# Side-chain swaps in an antibody Fv designed against a GreA/GreB domain protein

The target was a transcription elongation factor GreA/GreB C-terminal domain-containing protein from Candidatus Buchananbacteria.

Target sequence: MFNKSNKINIGDKVLVVVNGEAQELEIVDSPVGDPKKSKISFLTPLAQAILGKGYPSRVTVKLPNGNNLECQLIKPILT

Starting Fv, numbered sequentially along each chain: VH: EVQLVQSGPELKKPGASVKVSCKASGYTFTDDPMNWVRQAPGQGLEWMGWINTDTGKPTYADDFKGRFVFSLDTSVSTAYLQISSLKAEDTAVYYCERDFPYSNWGQGTLVTVSS VL: DIQVTQSPSSLSASVGDRVTITCITSTDGIWGVNWYQQKPGKVPKLLISGTSVLQPGVPSRFSGSGSGTDFTLTISSLQPEDVATYYCLQKSKRIDTFGQGTKVEIK

Modelled complex:
């Protein structure tokens, strides 16, 4: 039996839907992400919106330009 | 010191092929993707695609699917760009670029396609 | 698929002026943009990665910001050596896309 976090943390891999596209992302403790390795910086608006959230959930990312980005947080992915 | 050294300029006729090399040194070649970028004379930068230097799998931007082929020889830390069926509009400088977390550029290879 | 539009296409400003270049992407990017400088006759040089992270050796008068589809490069006090064409590049998992470039000149 293993324990399962119910909140998204830095270092977690997650499955999200953004702009209708499912993506596996790892939230990293770095100011710069690496898209070709699916690593998103914790400083990004998306990461800031999903850190500490439970799953599944629908998350609205508020952008500095006043627009919103809709994101569905589906599940963490454990390795 | 990291260096990307490209092969020298090429003068080709339409219909020919060319293979540009990009030899990397000063880092572990298979750690970072290699990008290819085109710049026609007087024009902006065009991102052509990338090759995963660990797996050898290329990914091409839409405009570069077909006549453009990325490949590797990891035994000599070298990436290649091959262009077949050359057209006059392929005349450009072609750059290799080491991707994230660094950015190191080759010096560029001018390919001129003229009849 | 992804389109990246820079504004303006060119500009002319005086030494000491604040210069702002805008990069608008056609889809909400979660990966941000890189900014590149290309001086005449030279290879491009990365200035800013991850939207806002200044590369080593780049003067602090350069800064980047933005998120989603709207990104900016700012030169707080334009210097003569900043004459160049500036490109934004939208990063993604599969395909990166350059903007068309912004030519900066001193008047």
């Amino acid at each position: 039996m293993f324990n399962k976090s119910n909140k998204i943390n830095i270092g977690d891999k997650v499955l999200v839907v953004v702009n209708g596209e499912a993506q596996e992302l790892e939230i990293v403790d770095s100011p710069v992400g690496d898209p070709k390795k699916s690593k998103i910086s914790f400083l990004t608006p998306l990461a800031q919106a999903i850190l500490g959230k439970g799953y599944p959930s629908r998350v609205t990312v508020k952008l500095p330009n006043g627009n919103n980005l809709e994101c569905q947080l589906i599940k963490p992915i454990l390795t | 010191e990291v260096q990307l050294v490209q092969s020298g300029p090429e003068l080709k006729k339409p219909g020919a092929s060319v293979k540009v090399s990009c030899k990397a040194s000063g880092y572990t070649f298979t750690d970072d993707p290699m990008n290819w970028v085109r710049q026609a004379p007087g024009q902006g930068l065009e991102w052509m695609g990338w090759i995963n230097t660990d797996t050898g799998k290329p990914t091409y931007a839409d405009d570069f699917k077909g006549r453009f082929v990325f490949s590797l020889d990891t035994s000599v830390s070298t990436a290649y760009l091959q262009i077949s069926s050359l057209k006059a509009e392929d005349t450009a400088v072609y750059y290799c670029e080491r991707d994230f977390p660094y950015s190191n550029w080759g010096q560029g290879t001018l390919v001129t396609v003229s009849s | 698929d992804i389109q990246v539009t820079q504004s303006p296409s060119s500009l002319s400003a005086s030494v000491g002026d604040r210069v702002t270049i805008t990069c608008i992407t056609s889809t909400d990017g979660i990966w941000g943009v890189n900014w590149y400088q290309q001086k005449p006759g030279k290879v491009p040089k990365l200035l800013i990665s991850g939207t806002s992270v200044l590369q080593p050796g780049v003067p602090s008068r350069f800064s980047g910001s933005g998120s989603g589809t709207d990104f900016t490069l700012t030169i707080s006090s334009l210097q003569p050596e900043d004459v160049a064409t500036y490109y934004c590049l939208q990063k993604s998992k599969r395909i990166d896309t350059f903007g068309q470039g912004t030519k900066v000149e001193i008047k």

All structures and effects on binding were computed, and none was tested experimentally.

1. Binding was examined for the heavy-chain Trp50Leu variant, and the prediction was a loss relative to the starting design. The CDR-H2 tryptophan had rested against target Lys36, and the variant could not be placed reliably. A broad indole probably supported the lysine's long side chain better than leucine could.

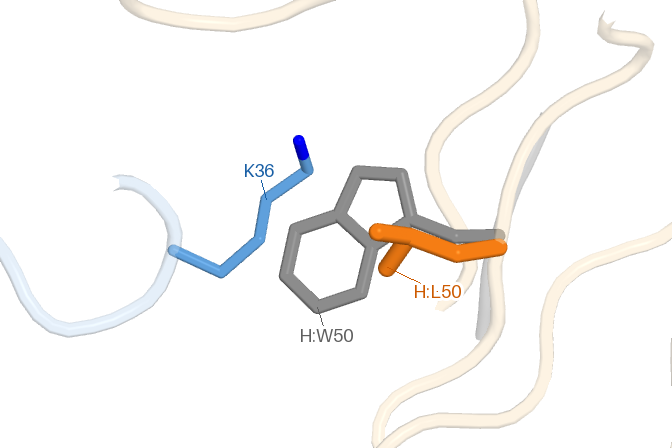
Heavy-chain Trp50Leu near target Lys36, overlaid on the earlier pose, with the old side chain gray, the new one orange and target residues blue. Only one of the repeated predictions is pictured each time, with dashes for its possible hydrogen bonds; the text counts only contacts that most of the models share.

2. Heavy-chain Asp31His/Phe100Leu with light-chain Ser92Leu appeared to impair modeled binding. Heavy-chain Asp31 and light-chain Ser92 had made backbone hydrogen bonds to target Lys37 and Lys36, respectively, while heavy-chain Phe100 had covered target Val32, Gly33 and Asp34. No dependable pose emerged, and no single swap could be blamed.

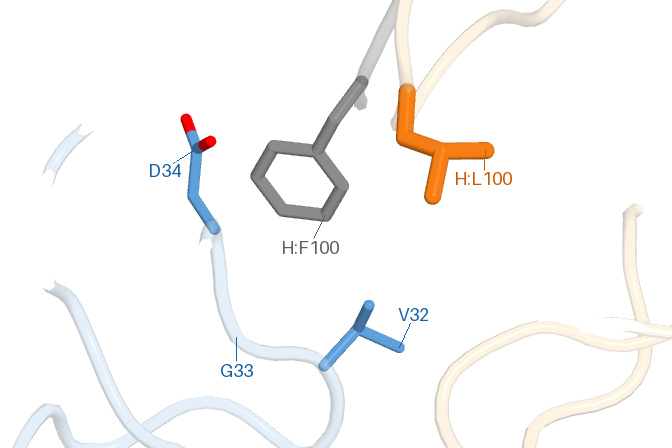
Heavy-chain Phe100Leu, overlaid on the earlier pose, with target Val32, Gly33 and Asp34.

3. For light-chain Val53Ile/Lys93Val, the predicted effect was unfavorable. Light-chain Val53 in CDR-L2 had touched target Pro31 and Val32, while Lys93 in CDR-L3 had hydrogen-bonded to target Ser38 and the Glu24 backbone. The new pose was uncertain, but a valine side chain could not have supplied those bonds.

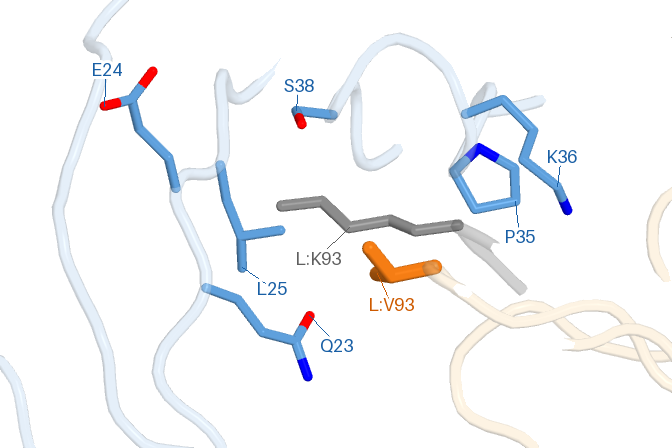
Light-chain Lys93Val with target Glu24, Pro35 and Ser38.

4. Heavy-chain Asp32Trp with light-chain Lys93Met was computed to be unfavorable for binding. The CDR-H1 aspartate had only grazed target Lys37, and methionine kept roughly the lysine's length without its hydrogen-bond donor. Added bulk or lost polarity could have been responsible, since the model gave no clear pose.

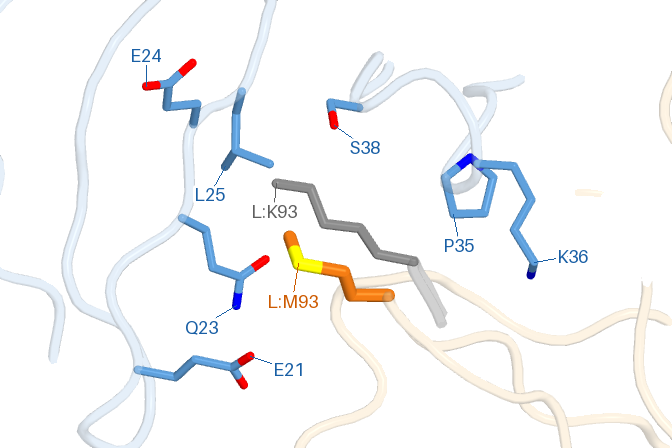
Light-chain Lys93Met, overlaid on the earlier pose, with target Glu24, Pro35 and Ser38.

5. After heavy-chain Phe100Tyr, predicted binding improved. The CDR-H3 ring still lay across target Val32, Gly33 and Asp34, and the tyrosine added a hydrogen bond to the Gly33 backbone. Gaining a polar contact without sacrificing packing probably explained the benefit. This variant became the current lead.

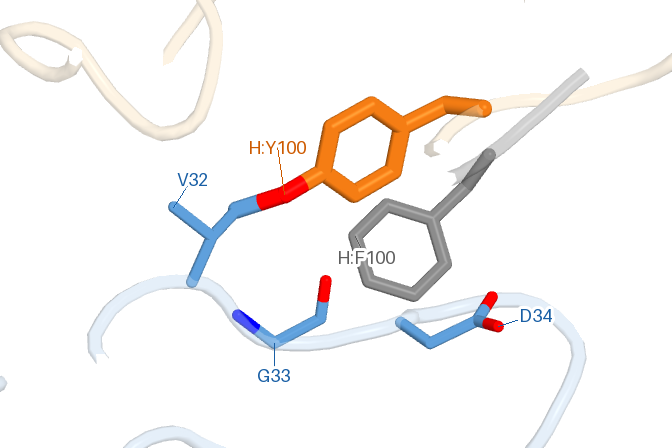
Heavy-chain Phe100Tyr with target Val32, Gly33 and Asp34.

6. In silico, light-chain Gly32His/Ser92Asn sharply lowered affinity relative to the current lead. Light-chain Gly32 in CDR-L1 had made no consistent contact, whereas Ser92 in CDR-L3 had formed a backbone hydrogen bond with target Lys36. Both swaps added bulk, but without a trustworthy pose their effects could not be separated.

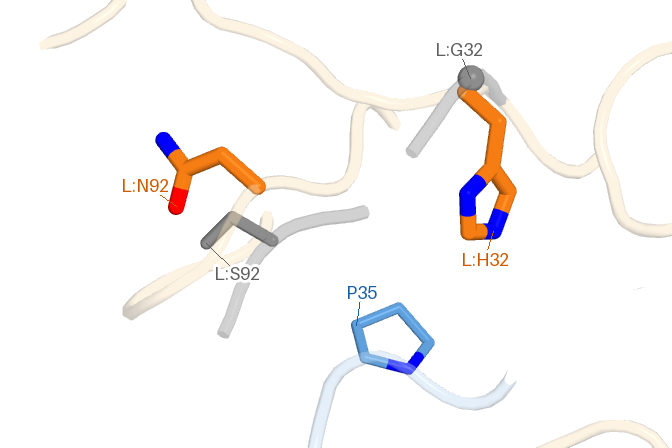
Light-chain Gly32His/Ser92Asn, overlaid on the earlier pose, with target Pro35.

7. Binding was next examined for light-chain Asp28Glu/Ser92Tyr/Arg94Tyr, and a large loss was predicted. In the current lead, light-chain Asp28 had a backbone hydrogen bond to target Asn19, and light-chain Arg94 only brushed target Lys36. The variant's placement was unresolved. Every variant enlarging light-chain Ser92 had now fared poorly, suggesting limited room, although other swaps always accompanied it.

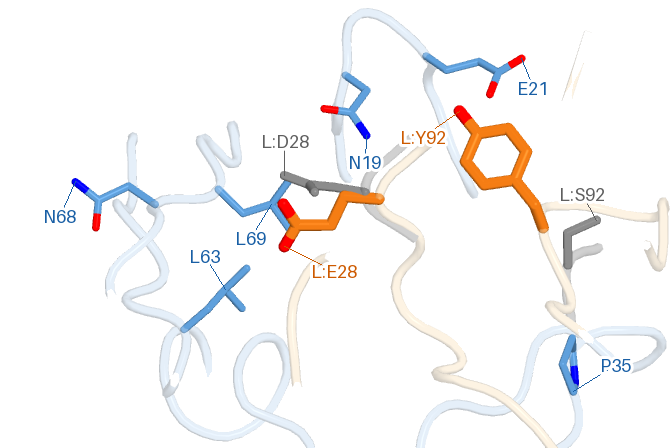
Light-chain Asp28Glu/Ser92Tyr, overlaid on the earlier pose, with target Asn19, Pro35 and Leu69.

8. Heavy-chain Pro101Arg with light-chain Ser92Gly/Lys93Gln appeared to leave modeled binding about the same. The proline had scarcely reached target Asp34, whereas the arginine hydrogen-bonded to target Ser30 and touched Val32. The glycine kept the backbone bond to target Lys36, and the glutamine kept the bond to target Ser38 but not Glu24. Heavy-chain Tyr100 lost target Val32 and light-chain Asp28 lost target Asn19, perhaps offsetting the gains. The current lead stayed.

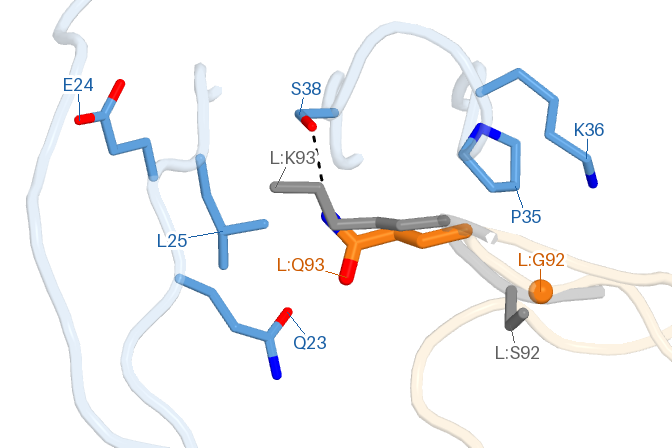
Light-chain Ser92Gly/Lys93Gln with target Glu24, Pro35, Lys36 and Ser38.

9. For heavy-chain Tyr100Lys with light-chain Asp28Phe/Lys93Gln, the predicted effect was favorable. The CDR-L1 phenylalanine exchanged a backbone bond to target Asn19 for packing against target Leu63 and Leu69, a natural match for an aromatic ring. The glutamine retained the bond to target Ser38. The new lysine gave up the tyrosine's contacts and sat near the like-charged target Lys37. Hydrophobic packing was thus the likeliest source of the gain, though it was not isolated. All three swaps entered the current lead.

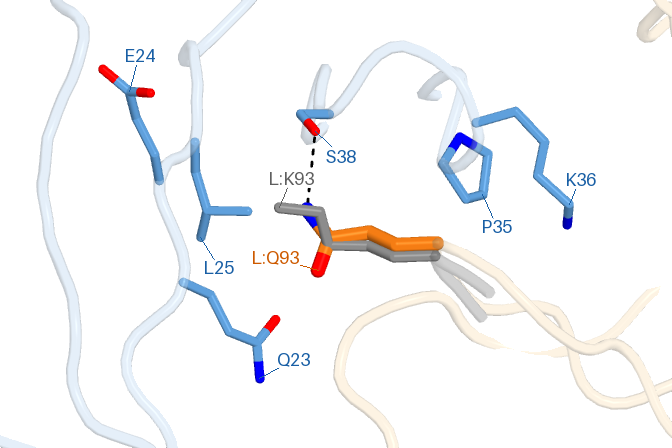
Light-chain Lys93Gln with target Glu24, Pro35 and Ser38.

10. Light-chain Ile30Leu was computed to be roughly neutral for binding. The CDR-L1 isoleucine had contacted target Leu25 and Leu46, while leucine reached only Leu46. The similarly hydrophobic isomer seemed adequate in this setting, but it was not adopted.

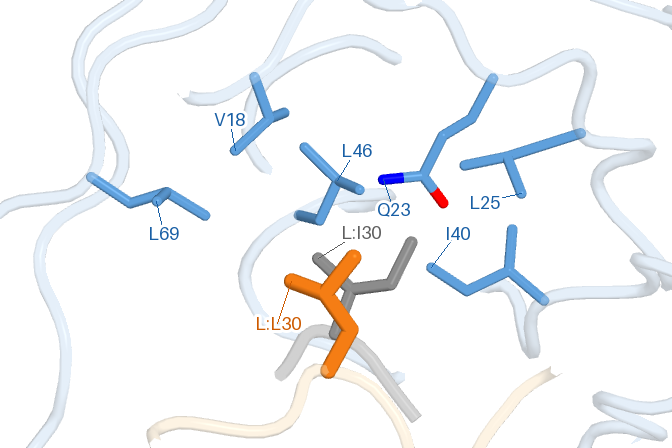
Light-chain Ile30Leu with target Leu25 and Leu46.

11. After heavy-chain Asp99Asn with light-chain Lys91Met/Asp96Glu, predicted binding was reduced. The asparagine packed against target Lys36, which heavy-chain Asp99 had hardly touched, and the glutamate preserved the salt bridge to it. The methionine kept contact with target Pro35 while removing a positive charge near Lys36. These changes looked benign, although heavy-chain Trp47 lost its contact with target Lys36, hinting that the lysine's surroundings had been disturbed.

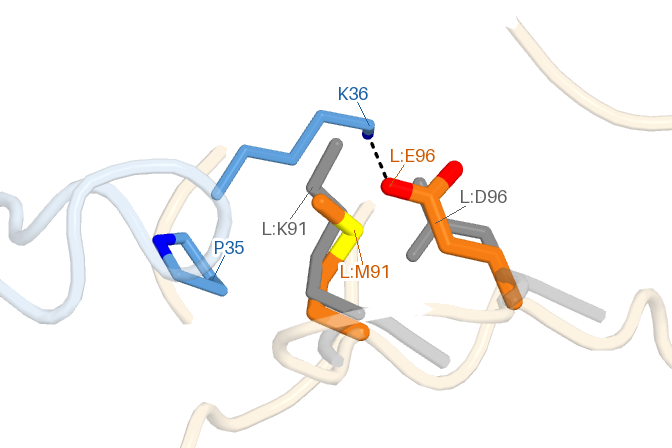
Light-chain Lys91Met/Asp96Glu with target Pro35 and Lys36.

12. In silico, light-chain Phe28Tyr/Ile30Leu/Ser49Asp left affinity essentially unaltered. The tyrosine still met target Leu63 and Leu69, the leucine Leu25 and Leu46, and the framework aspartate Val32. Heavy-chain Lys100 gained contacts with target Gly33 and Asp34, and light-chain Trp31 bonded to the target Lys39 backbone, without evident benefit. The current lead was retained.

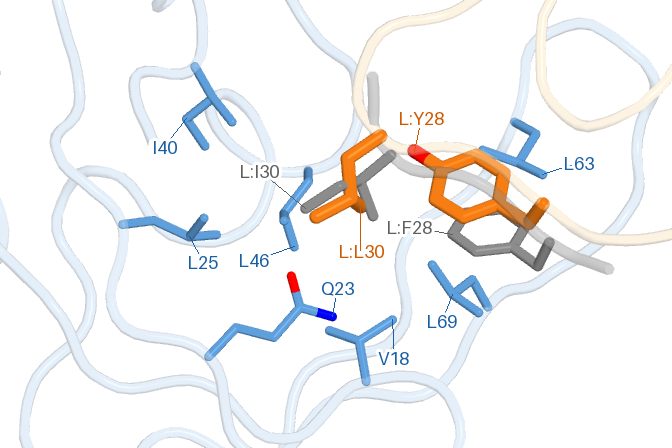
Light-chain Phe28Tyr/Ile30Leu with target Leu25, Leu46, Leu63 and Leu69.

13. Binding was examined for light-chain Ser92Ala, and the prediction was parity with the current lead, which was kept. The backbone hydrogen bond to target Lys36 persisted, as it had with glycine. The position apparently needed a small residue rather than a hydroxyl.

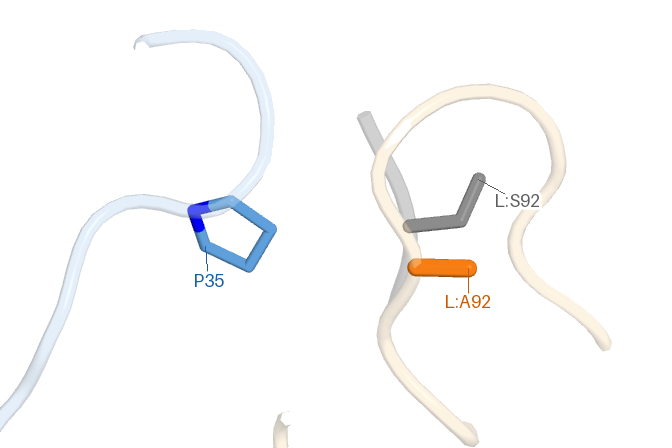
Light-chain Ser92Ala with target Pro35.

14. Light-chain Lys91Met alone appeared to impair modeled binding. Contact with target Pro35 survived and the like-charge pairing with target Lys36 disappeared, but heavy-chain Asp99 now lay near target Asp34. The lysine may have helped balance these acidic groups, although the contacts did not settle the cause. This swap could also have accounted for the loss in variant 11.

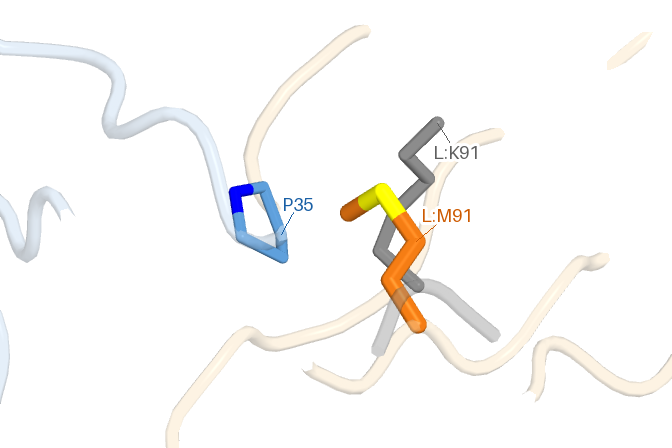
Light-chain Lys91Met with target Pro35.

15. For light-chain Gly32His/Gln93His, the predicted effect was favorable. Light-chain His32 packed against target Gly33 and Pro35, where glycine had offered no side chain, and light-chain His93 hydrogen-bonded to target Glu21 instead of Ser38. Light-chain Lys91 lost contact with target Pro35, and heavy-chain Asp99 neared target Asp34. Both swaps entered the current lead, with neither separately credited. The tolerance of light-chain His32 here cast suspicion on Ser92Asn in variant 6, although the backgrounds differed.

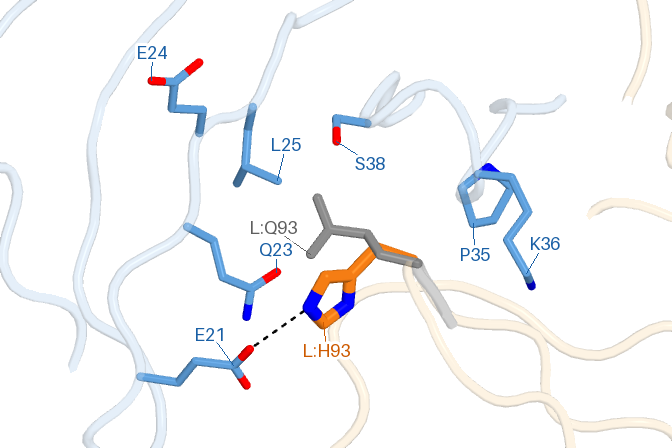
Light-chain Gln93His with target Glu21, Pro35 and Ser38.

16. Heavy-chain Asp99Gly was computed to be strongly unfavorable for binding. Removing a negative charge near target Asp34 might have been expected to help, yet no credible pose remained. The contacts did not explain this, though glycine may have loosened CDR-H3.

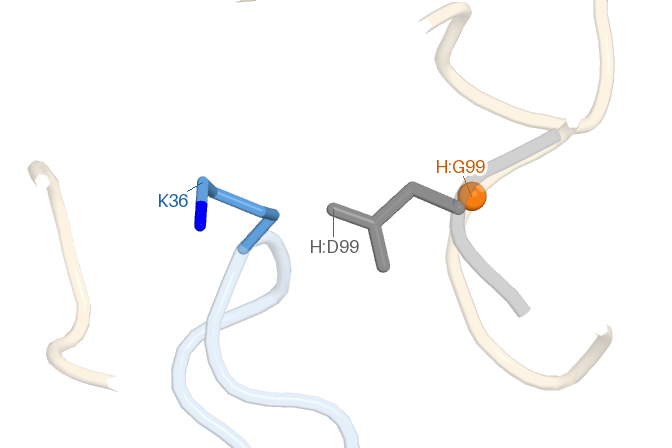
Heavy-chain Asp99Gly, overlaid on the earlier pose, with target Lys36.

17. After light-chain Ile30Leu on the current lead, predicted binding was reduced. The isoleucine now contacted target Val18, Leu25, Ile40 and Leu46, while leucine kept only Val18 and Leu46. A new contact between light-chain Ser49 and target Val32 did not compensate. The previously neutral swap probably became costly because isoleucine now fitted the hydrophobic patch more fully.

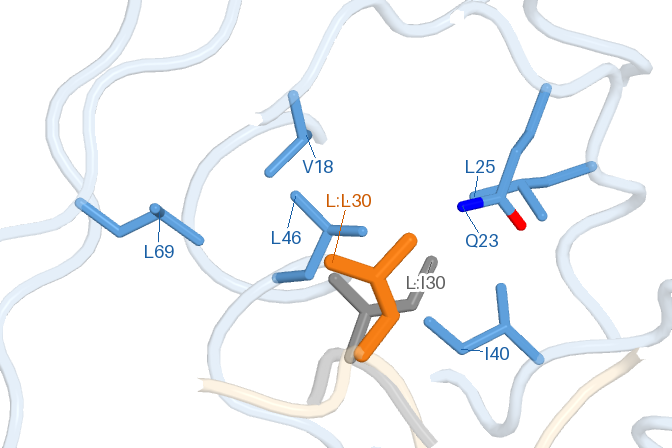
Light-chain Ile30Leu with target Val18, Leu25, Ile40 and Leu46.

The best design was variant 15, which differed from the start by heavy-chain Phe100Lys and light-chain Asp28Phe/Gly32His/Lys93His. Its predicted binding was far better than the starting design's, with moderate confidence in the interface.

Final sequence: VH: EVQLVQSGPELKKPGASVKVSCKASGYTFTDDPMNWVRQAPGQGLEWMGWINTDTGKPTYADDFKGRFVFSLDTSVSTAYLQISSLKAEDTAVYYCERDKPYSNWGQGTLVTVSS VL: DIQVTQSPSSLSASVGDRVTITCITSTFGIWHVNWYQQKPGKVPKLLISGTSVLQPGVPSRFSGSGSGTDFTLTISSLQPEDVATYYCLQKSHRIDTFGQGTKVEIK

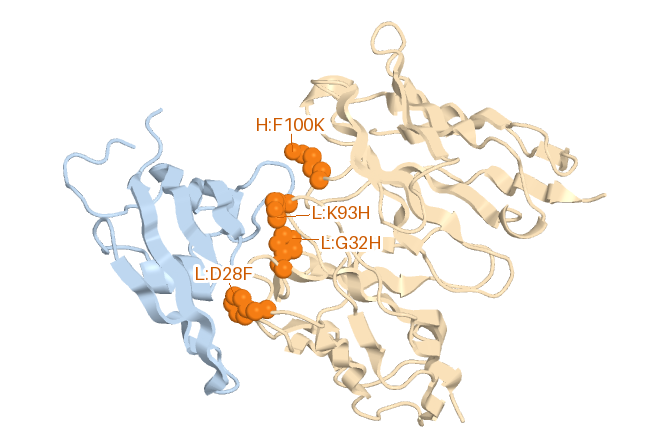
The final complex, with the target pale blue, the binder pale orange and side chains differing from the start as orange spheres.

Overall, the predictions favored a hydrophobic CDR-L1: an aromatic residue at light-chain 28 against target Leu63 and Leu69, and isoleucine at light-chain 30 against target Val18, Leu25, Ile40 and Leu46. Light-chain Trp31, never varied, spanned target Leu25, Pro35 and Ser38 to Ile40, while light-chain His32 covered target Gly33 and Pro35.

Along the target's lysine-bearing loop, the models favored heavy-chain Trp50 against Lys36, with salt bridges from light-chain Asp96 to target Lys36 and from heavy-chain Asp32 to target Lys37. They also favored a small residue at light-chain 92 and a polar, hydrogen-bonding one at light-chain 93. Tyrosine outperformed phenylalanine at heavy-chain 100, although a ring there proved dispensable.

The predictions argued against light-chain Lys91Met and heavy-chain Asp99Gly, even though each removed an apparent charge repulsion. On evidence from combined swaps only, they also discouraged bulk at light-chain 92 and nonpolar side chains at light-chain 93.